# An antibody Fv against a bacterial EndoU domain

## The covered surface

The target is an EndoU domain-containing protein from Bacillaceae. The binder, an antibody Fv, covers a surface of strands and loops rich in lysine and arginine, with hydrophobic side chains interspersed among the charges. All structures and binding effects described here are computed rather than measured.

Target sequence: KTGLNLGEGKAGNDGVELGTKGTGNDSIFSKGAMKHIFHGEVNKKRNTVGYHHESMMGGKIIEVTDPPNQYGVYRAIVEIEGKGKRVPSTFFPKNWNRVQVVDAIKQVYQNKRLIKDNLYEGTLPNGMRIQMRLDSEGKVKTAYPMY

Starting Fv: VH: EVKLEESGGGLVQPGGSMKLSCAASGFNSDDSAIDWVRQSPEKGLEWVAEIVQEFGESAIHYAESVKGRFTVSRDDSKSSVYLQMNSLRAEDTGIYYCSGDYLDYWGQGTLVTVSA VL: QVVLTQSPGIMSASPGEKVTITCSASSSRSSMYWFQQKPGTSPKLWIYSTNKLESGVPARFRGSGSGTSYSLTISRMEAEDAATYYCQQDSYTSYTFGGGTKLEIK

Folding the sequences together gives this model.
């Protein structure tokens, strides 16, 4: 079972949830979105994509190209599964935990506006902009902050 | 299917400049990469530069041998990528290919000869 | 910067012979790519992700390796396989090609 549900993530909550998942707020994410955002992926031939928060051992920072800005957002060259990503990843603040990242995405999702095709953008109260790509069912495939 | 066609090559003296074009039918995906790779008998295949885009993010990379002298750019309205080459040297001589989708698709190449 | 060293530089093989071309990387990497090029044509991606054949590549081809040592093998040489083969690796913000191996038919 490939859960899109991060369990819960807030300090002290173990994400051990058996059985069916994906009701309520968890349902805004497509299958695989959590892996894409928190771990990154190598696609079919050679593209590497994703990896936007350092909460797990999904990827490796090779070189920070843009230091944290006023929102704590930064950019870096990364390696995913031993393969370098050709476009730097833009990261949510390092001092956020997974729950804070997920909550930020959910908040922006409620007030998102279409930019182009399947790309949407919203803004948190503090001014941080977050972009997201949605699938045909309107679920989040990936999300990342803007620098 | 993406098709790539290079143009703009020719003869140029050392120290000169030249601009190569790569016309890409089917180009304009927000998830795309175009690379310039050159080839000479002495060096074989040598990667030169890359312009890559992923929704909201982009990057341009250069080989150390061309940094400061070559500039890659793209014009989405013309479905084209360009390689501006300045301060050309004899060792820049070769066939220049544009390649798409992370070296998966290749054009036929355009010859650049840098000779006094 | 990764340096790729191909061996041999030139070789010949008779029809039906097994052919092995090697590529050594100066540092450990997770995958290797191979290109085939015939005179007067552009390179073609031939093997990707170390061991996966590009569409249209005959099954007699095989890629293998890990770390710093990789190879391209043809189980039974055919005349159409005569070409130059290049190995290629990604370095975070660049690509590196090997020097090539010219494979000729006897």
């Amino acid at each position: 079972k490939t859960g899109l549900n991060l369990g819960e993530g807030k300090a002290g909550n173990d994400g051990v949830e058996l059985g069916t998942k994906g009701t309520g707020n968890d349902s805004i994410f497509s299958k695989g979105a959590m892996k894409h955002i928190f771990h990154g992926e190598v696609n079919k031939k050679r593209n590497t994509v994703g990896y936007h928060h350092e909460s797990m051992m999904g990827g490796k920072i090779i070189e920070v190209t843009d230091p944290p800005n006023q929102y704590g957002v930064y950019r870096a060259i990364v390696e995913i599964e031993g393969k370098g990503k050709r476009v730097p990843s833009t990261f949510f603040p390092k001092n956020w935990n997974r729950v804070q990242v997920v909550d930020a995405i959910k908040q922006v999702y409620q007030n998102k506006r279409l930019i182009k095709d399947n790309l949407y953008e919203g803004t948190l109260p503090n001014g941080m902009r977050i972009q997201m790509r949605l699938d045909s069912e309107g679920k989040v495939k990936t999300a990342y902050p803007m620098y | 299917e993406v098709k790539l066609e290079e143009s703009g090559g020719g003869l140029v003296q050392p120290g000169g400049s030249m601009k190569l074009s790569c016309a890409a039918s089917g180009f304009n995906s927000d998830d795309s990469a175009i690379d310039w790779v050159r080839q000479s008998p002495e060096k074989g295949l040598e990667w030169v530069a890359e312009i890559v885009q992923e929704f909201g993010e982009s990057a341009i990379h250069y080989a150390e041998s061309v940094k400061g002298r070559f500039t890659v750019s793209r014009d989405d309205s013309k479905s084209s990528v360009y390689l501006q080459m300045n301060s050309l040297r004899a060792e820049d001589t070769g066939i220049y290919y544009c390649s798409g989708d992370y070296l998966d698709y290749w054009g036929q190449g355009t010859l650049v000869t840098v000779s006094a | 910067q990764v340096v790729l060293t191909q061996s041999p530089g030139i070789m010949s093989a008779s029809p039906g012979e097994k052919v092995t071309i090697t590529c050594s990387a100066s540092s450990s990497r997770s995958s290797m790519y191979w290109f085939q090029q015939k005179p007067g044509t552009s390179p073609k991606l031939w093997i990707y992700s170390t061991n996966k054949l590009e569409s249209g590549v005959p099954a007699r081809f095989r890629g293998s390796g890990s770390g710093t040592s990789y190879s391209l093998t043809i189980s039974r040489m055919e005349a159409e396989d005569a070409a130059t083969y290049y190995c290629q690796q990604d370095s975070y913000t660049s690509y590196t090609f090997g020097g090539g191996t010219k494979l000729e038919i006897k």

Numbering runs sequentially along each chain and follows no antibody scheme. The prefixes H: and L: mark the binder's heavy and light chains, and unprefixed residues belong to the target. Each step makes a pair of substitutions in the incumbent, the best design so far, and is judged against it.

## Around Lys45, Arg46 and Arg86

The first step is L:Tyr33→Asp + L:Tyr92→Arg. L:Tyr33 rests on Arg46 and hydrogen-bonds to Lys83, while L:Tyr92 covers Ile62, Glu79 and Gly84 and hydrogen-bonds to Glu79 and Arg86. Applied to this binder, the pair yields a predicted affinity about equal to the incumbent's and is set aside. The aspartate forms a salt bridge with Arg46, and the arginine lies against Ile77 and Gly84. The new charge pair may simply offset the lost hydrogen bonds.

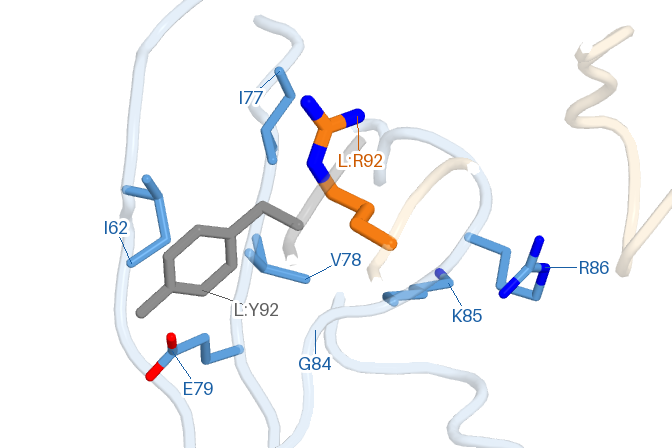
L:Tyr92→Arg near Ile62, Ile77, Glu79 and Gly84, with the old side chain in gray, the new one in orange and target residues in blue. In every panel, a dashed line is a polar contact in that particular model; the discussion ignores those that don't recur across predictions.

In H:Asp104→Tyr + L:Gln88→Lys, the aspartate initially pairs with Lys45 and the glutamine hydrogen-bonds to Arg46. Following these substitutions, the binder is expected to bind about as tightly as before, so the incumbent stays. Neither new residue engages the target appreciably, but H:Asp101 takes over the salt bridge to Lys45. A spare carboxylate in CDR-H3 probably cushions the loss.

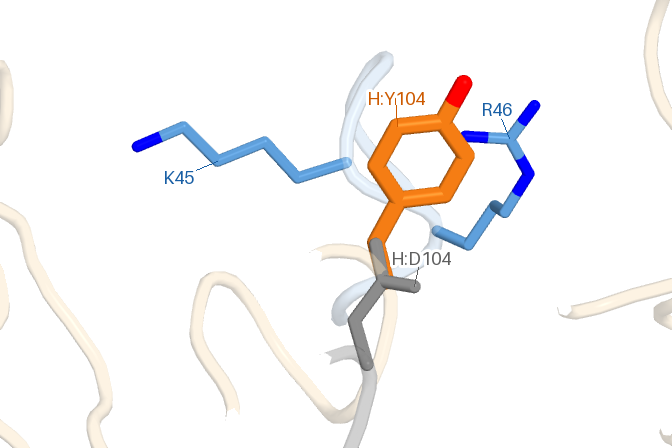
H:Asp104→Tyr beside Lys45 and Arg46.

Next comes H:Gly56→Asn + L:Tyr92→Gly. The heavy-chain glycine grazes Gln131 and Tyr144, and the tyrosine lies over Ile62, Glu79 and Gly84. This variant roughly keeps its predicted affinity and is not adopted. H:Asn56 reaches Tyr144 and Met146, while L:Gly92 retains only the backbone hydrogen bond to Arg86, which needs no side chain. Added contacts, including a salt bridge from L:Asp90 to Arg86, may compensate for the missing ring.

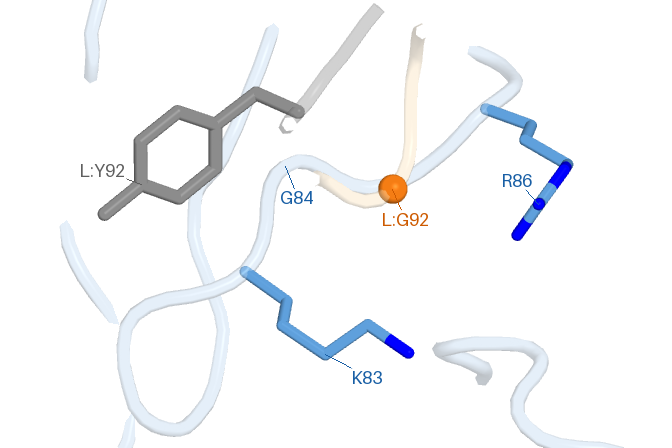
L:Tyr92→Gly near Lys83, Gly84 and Arg86, with the old binder superimposed on the new pose.

H:Asp31→Glu + L:Asp90→Tyr alters one aspartate without a stable target contact and another that pairs with Arg46. The predicted result is a setback, and the pair is discarded. H:Glu31 remains unengaged, L:Tyr90 only brushes Arg46, and L:Gln88 loses its hydrogen bond to that arginine. Removing a carboxylate from this basic neighbourhood is the likelier cause, although it is not tested alone.

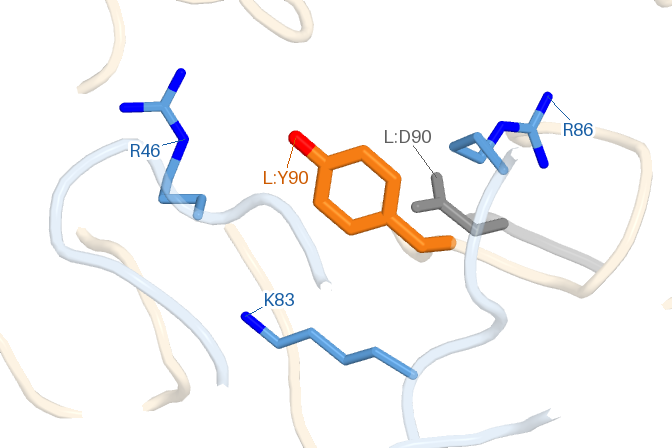
L:Asp90→Tyr among Arg46, Lys83 and Arg86.

H:Val52→Trp + L:Tyr95→Glu replaces residues that both lie against Arg86, the valine also touching Val87. With this pair, the modelled binder appears to bind far less tightly, and the incumbent stands. No reliable pose emerges, so the new contacts are unknown. Tryptophan may be too large for the valine's space, or Arg86 may need an aromatic neighbour.

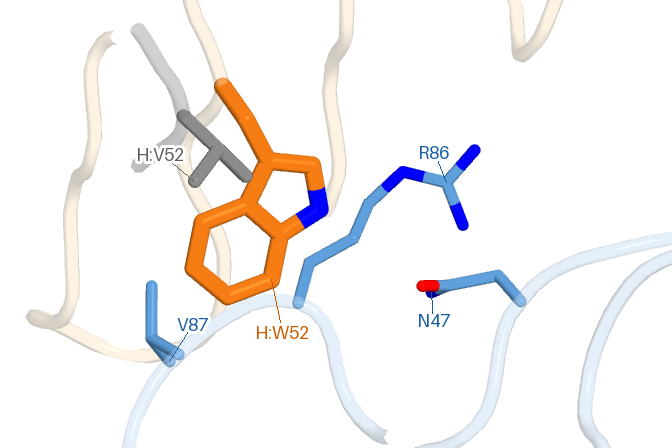
H:Val52→Trp near Asn47, Arg86 and Val87.

L:Ser30→Tyr + L:Tyr95→Trp changes a serine hydrogen-bonded to the Gly82 backbone and, again, the tyrosine against Arg86. The pair yields a binder computed to be about equivalent to the incumbent and is not retained. L:Tyr30 settles on Gly82, and L:Trp95 touches both Arg46 and Arg86. A larger ring seems to be tolerated here, consistent with the affinity of flat aromatic faces for arginine.

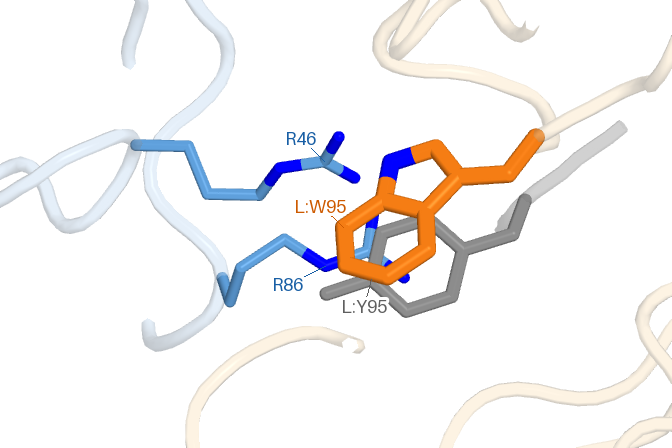
L:Tyr95→Trp with Arg46 and Arg86.

## CDR-H2 and the light-chain rim

In H:Glu57→Gln + L:Asp90→Glu, the original glutamate touches Val87 and hydrogen-bonds to Thr90, and the aspartate pairs with Arg46. Following these substitutions, the binder is predicted to bind more tightly and becomes the incumbent. H:Gln57 keeps a hydrogen bond to Thr90 and gains contact with Tyr144. L:Glu90 preserves the salt bridge while also resting against Arg46. Either shedding a charge beside a partly hydrophobic surface or extending the light-chain acid could account for the gain.

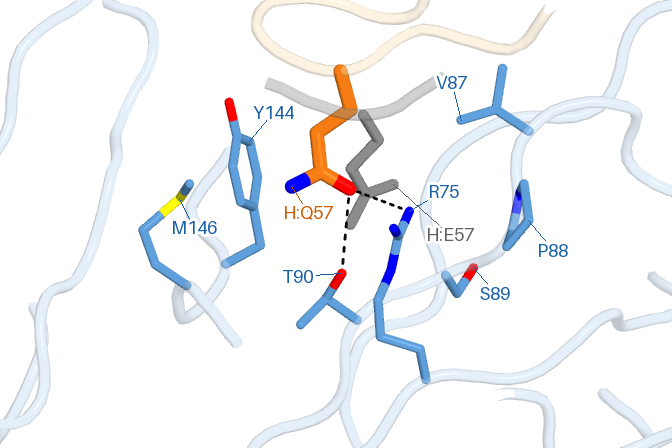
H:Glu57→Gln near Val87, Thr90, Tyr144 and Met146.

H:Phe55→Tyr + H:Gln57→Leu concerns the same loop. The phenylalanine lies against His36, Arg133 and Thr142, and the glutamine contacts Thr90 and Tyr144. The variant gains predicted affinity, and both substitutions are carried forward. H:Tyr55 adds Tyr144 to the old ring's partners, while H:Leu57 gives up the Thr90 hydrogen bond and covers Tyr144 and Met146. Together they suggest that burying this patch is worth more than that polar contact.

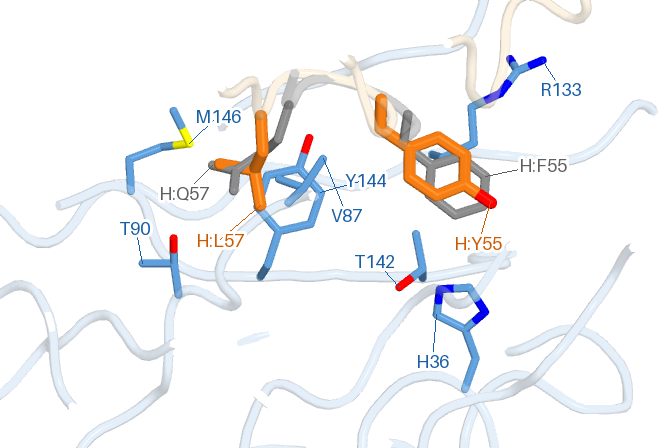
H:Phe55→Tyr and H:Gln57→Leu with His36, Thr90, Arg133, Thr142, Tyr144 and Met146.

The next step is H:Glu54→Gln + L:Glu90→Asp. H:Glu54 lies on Val49 and Val87, hydrogen-bonds to the Gly50 backbone and pairs with Lys85, whereas L:Glu90 now only skims Arg46 and Arg86. In the prediction this is a large setback, and the incumbent is kept. H:Gln54 loses the salt bridge and bonds instead to Asn47 and the Thr48 backbone, and the contacts of residues H:55 to H:57 with Tyr144 rearrange. Since L:Asp90 restores a salt bridge to Arg46, suspicion falls mainly on the neutralised heavy-chain acid.

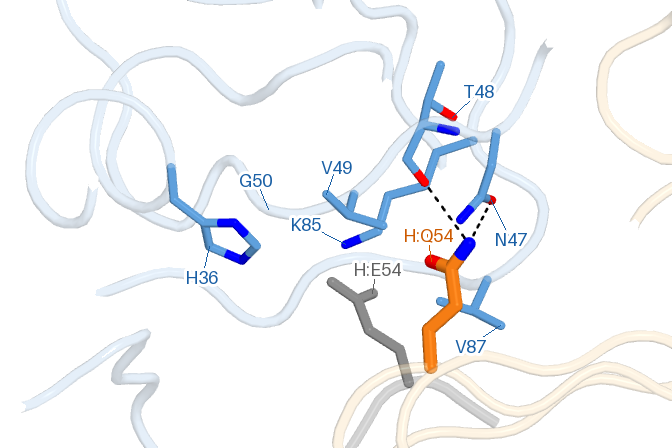
H:Glu54→Gln near Asn47, Thr48, Val49, Gly50, Lys85 and Val87.

L:Ser30→Leu + L:Ser94→Gln replaces serines in marginal contact with Gly82 and Arg86, respectively. With these substitutions, predicted binding is much weaker, and they are dropped. The leucine rests on Gly82, and the glutamine stays at the margin of Arg86. Elsewhere, H:Asp30 loses a salt bridge to Lys141 and approaches the like-charged Asp117. The local contacts do not explain so large a loss, particularly as tyrosine was accommodated at L:30 earlier.

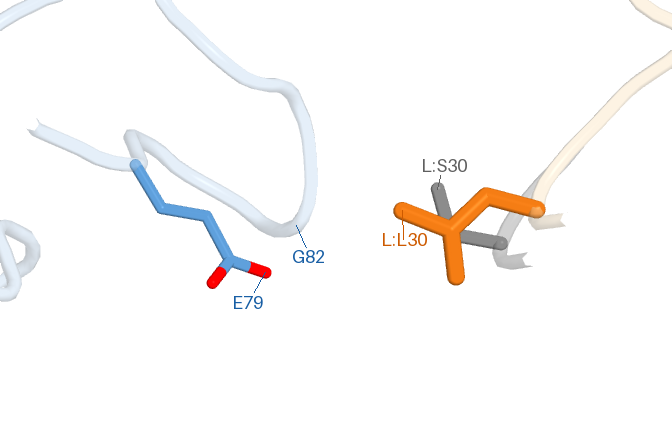
L:Ser30→Leu beside Glu79 and Gly82.

In H:Leu57→Gly + L:Ser91→Asp, the leucine starts on Tyr144 and Met146, and the serine's backbone hydrogen-bonds to Arg86. The pair yields a far looser binder in the model and is rejected. L:Asp91 keeps the backbone bond but forms no salt bridge. H:Gly57 leaves the hydrophobic patch, and H:Val52 and H:Glu54 lose packing against Arg86 and Val49, respectively. Removing the leucine plausibly loosens the whole loop, though the aspartate may contribute.

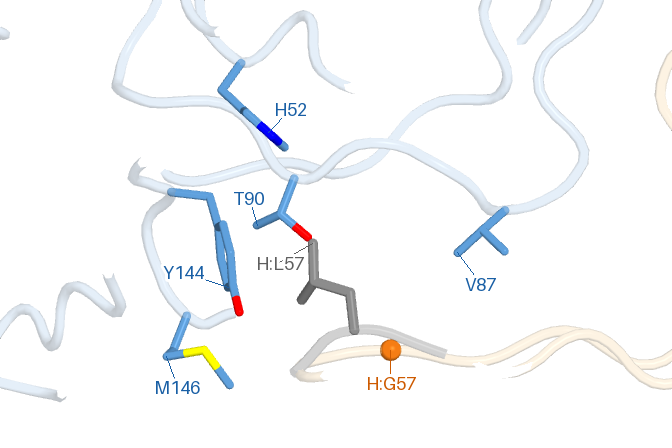
H:Leu57→Gly near Val87, Tyr144 and Met146.

## The third CDRs and their neighbours

H:Leu103→Phe + L:Ser49→Gly changes a leucine that grazes Arg46 and a serine hydrogen-bonded to the Lys45 backbone. Following the change, the binder is expected to bind more tightly, making it the new incumbent. H:Phe103 lies against Arg46, L:Gly49 has no stable target contact, and L:Glu90 gains a salt bridge to Arg86. The ring's contact with arginine is a plausible benefit, but the glycine might also help by letting the chains settle differently.

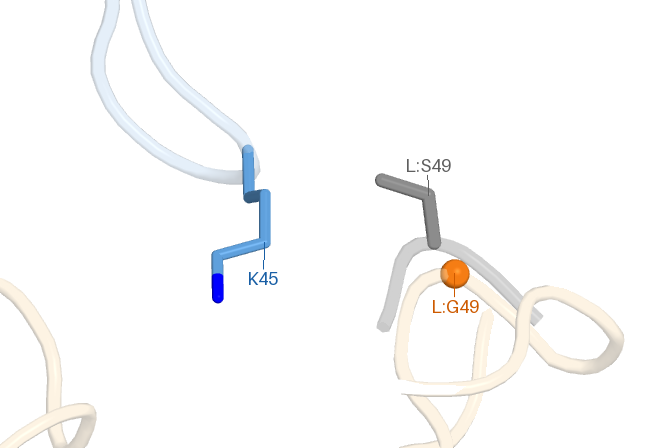
L:Ser49→Gly beside Lys45.

L:Ser91→Asn + L:Tyr92→Pro involves residues whose backbones hydrogen-bond to Arg86. The tyrosine also covers Ile62, Ile77 and Gly84 and bonds to Glu79. This variant loses predicted affinity and is not kept. The backbone bonds survive, but the ring's contacts vanish. Because the earlier glycine variant lost this ring without net cost, the explanation may lie in proline's rigidity, the asparagine, or the absence of compensating contacts.

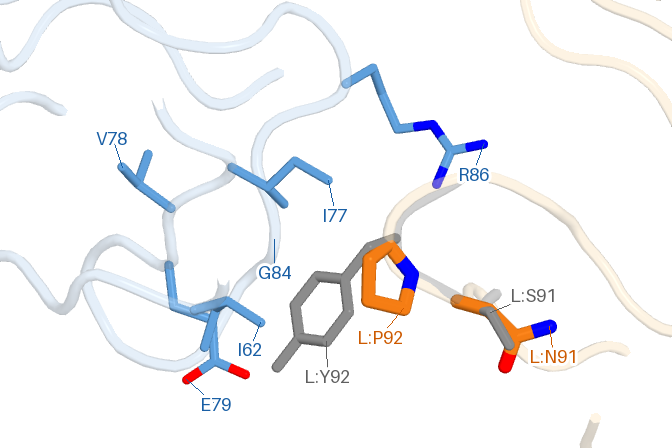
L:Ser91→Asn and L:Tyr92→Pro with Ile62, Ile77, Glu79, Gly84 and Arg86.

H:Glu54→Gln + L:Glu54→Ala replaces glutamates that pair with Lys85 and Lys45, respectively. The computed outcome is a major setback, leaving the incumbent in place. Both salt bridges disappear. H:Gln54 still touches Val49 and Val87 but again switches from the Gly50 backbone to that of Thr48, and the contacts around Tyr144 again shift. This recurring pattern suggests that H:Glu54 positions CDR-H2, although its replacement is never tested in isolation.

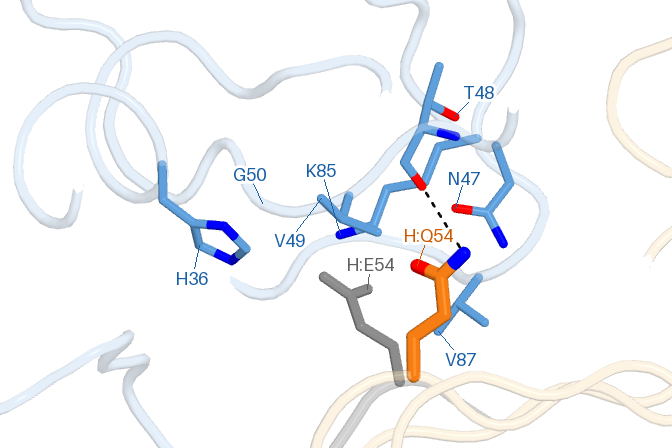
H:Glu54→Gln with Thr48, Val49, Gly50, Lys85 and Val87.

In H:Tyr102→Phe + L:Ser91→Thr, the tyrosine touches Lys44, Arg46 and Asn47 and hydrogen-bonds to Asn47, while the serine meets Arg86 through its backbone. With this pair, the modelled binder appears to bind more tightly and replaces the incumbent. H:Phe102 stays against Asn47 and makes a backbone hydrogen bond to Arg46, L:Thr91 keeps the bond to Arg86, and H:Asp31 gains a backbone bond to Lys45. Losing the hydroxyl may let the target loop sit closer, but other contacts are lost and the threonine could share the credit.

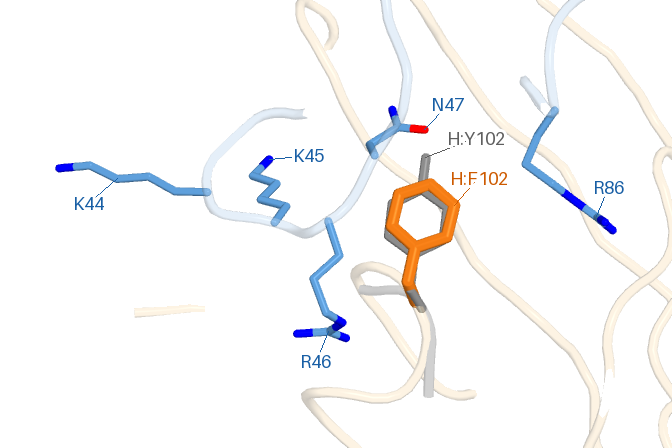
H:Tyr102→Phe near Lys44, Lys45, Arg46 and Asn47.

H:Phe102→Ile + L:Tyr33→Glu changes the ring against Asn47 and a tyrosine that now merely brushes Lys83. The pair yields a much looser predicted binder and is discarded. H:Ile102 keeps the backbone bond but packs against Arg46 instead of Asn47, and H:Asp31 loses its hydrogen bond to Asn47. L:Glu33 comes near Arg46 without forming a salt bridge. A branched side chain may support Asn47 poorly, and the unpaired charge may add a penalty.

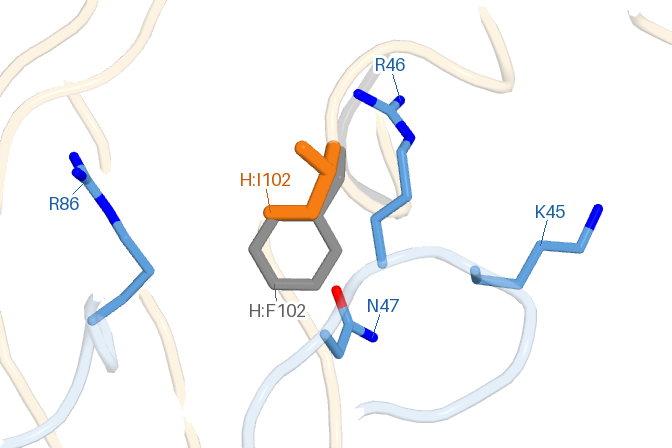
H:Phe102→Ile with Lys45, Arg46, Asn47 and Arg86.

## What the target wants from a binder

The best design overall carries H:Phe55→Tyr + H:Glu57→Leu + H:Tyr102→Phe + H:Leu103→Phe + L:Ser49→Gly + L:Asp90→Glu + L:Ser91→Thr. It is predicted to bind far better than the starting Fv, with a confidently modelled interface.

Final Fv: VH: EVKLEESGGGLVQPGGSMKLSCAASGFNSDDSAIDWVRQSPEKGLEWVAEIVQEYGLSAIHYAESVKGRFTVSRDDSKSSVYLQMNSLRAEDTGIYYCSGDFFDYWGQGTLVTVSA VL: QVVLTQSPGIMSASPGEKVTITCSASSSRSSMYWFQQKPGTSPKLWIYGTNKLESGVPARFRGSGSGTSYSLTISRMEAEDAATYYCQQETYTSYTFGGGTKLEIK

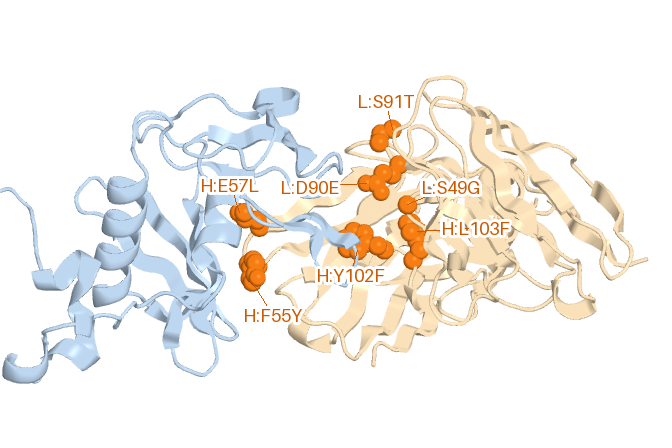
The final complex, with the target in pale blue, the binder in pale orange and side chains that differ from the start as orange spheres.

The predictions favor well-placed acids against this basic surface, above all glutamate at H:54 facing Lys85. In the final model H:Glu50 also pairs with Arg86, H:Asp101 with Lys45, H:Asp104 with Arg46, and H:Asp30 with Arg133 and Lys141. An acid at L:90 is favored too, although its partner varies and ends as Lys83.

Between the charges, the predictions favor close packing: tyrosine at H:55 and leucine at H:57 over the Tyr144 region, a compact valine at H:52 against Arg86 and Val87, and an aromatic ring at L:95 beside Arg86. Phenylalanine suits H:102, against Asn47, and is retained at H:103, though its Arg46 contact does not persist in the final model. L:91 binds Arg86 through its backbone and fares best as serine or threonine.

The predictions argue against neutralising H:Glu54, stripping the side chain from H:57, bulk at H:52, isoleucine at H:102, proline at L:92, and enlarging L:Ser30 and L:Ser94 together. Extra acids at L:33, L:91 or L:95 bring no predicted gain, so a basic target does not reward negative charge everywhere. Because every substitution is made with a partner, these preferences remain inferences from pairs.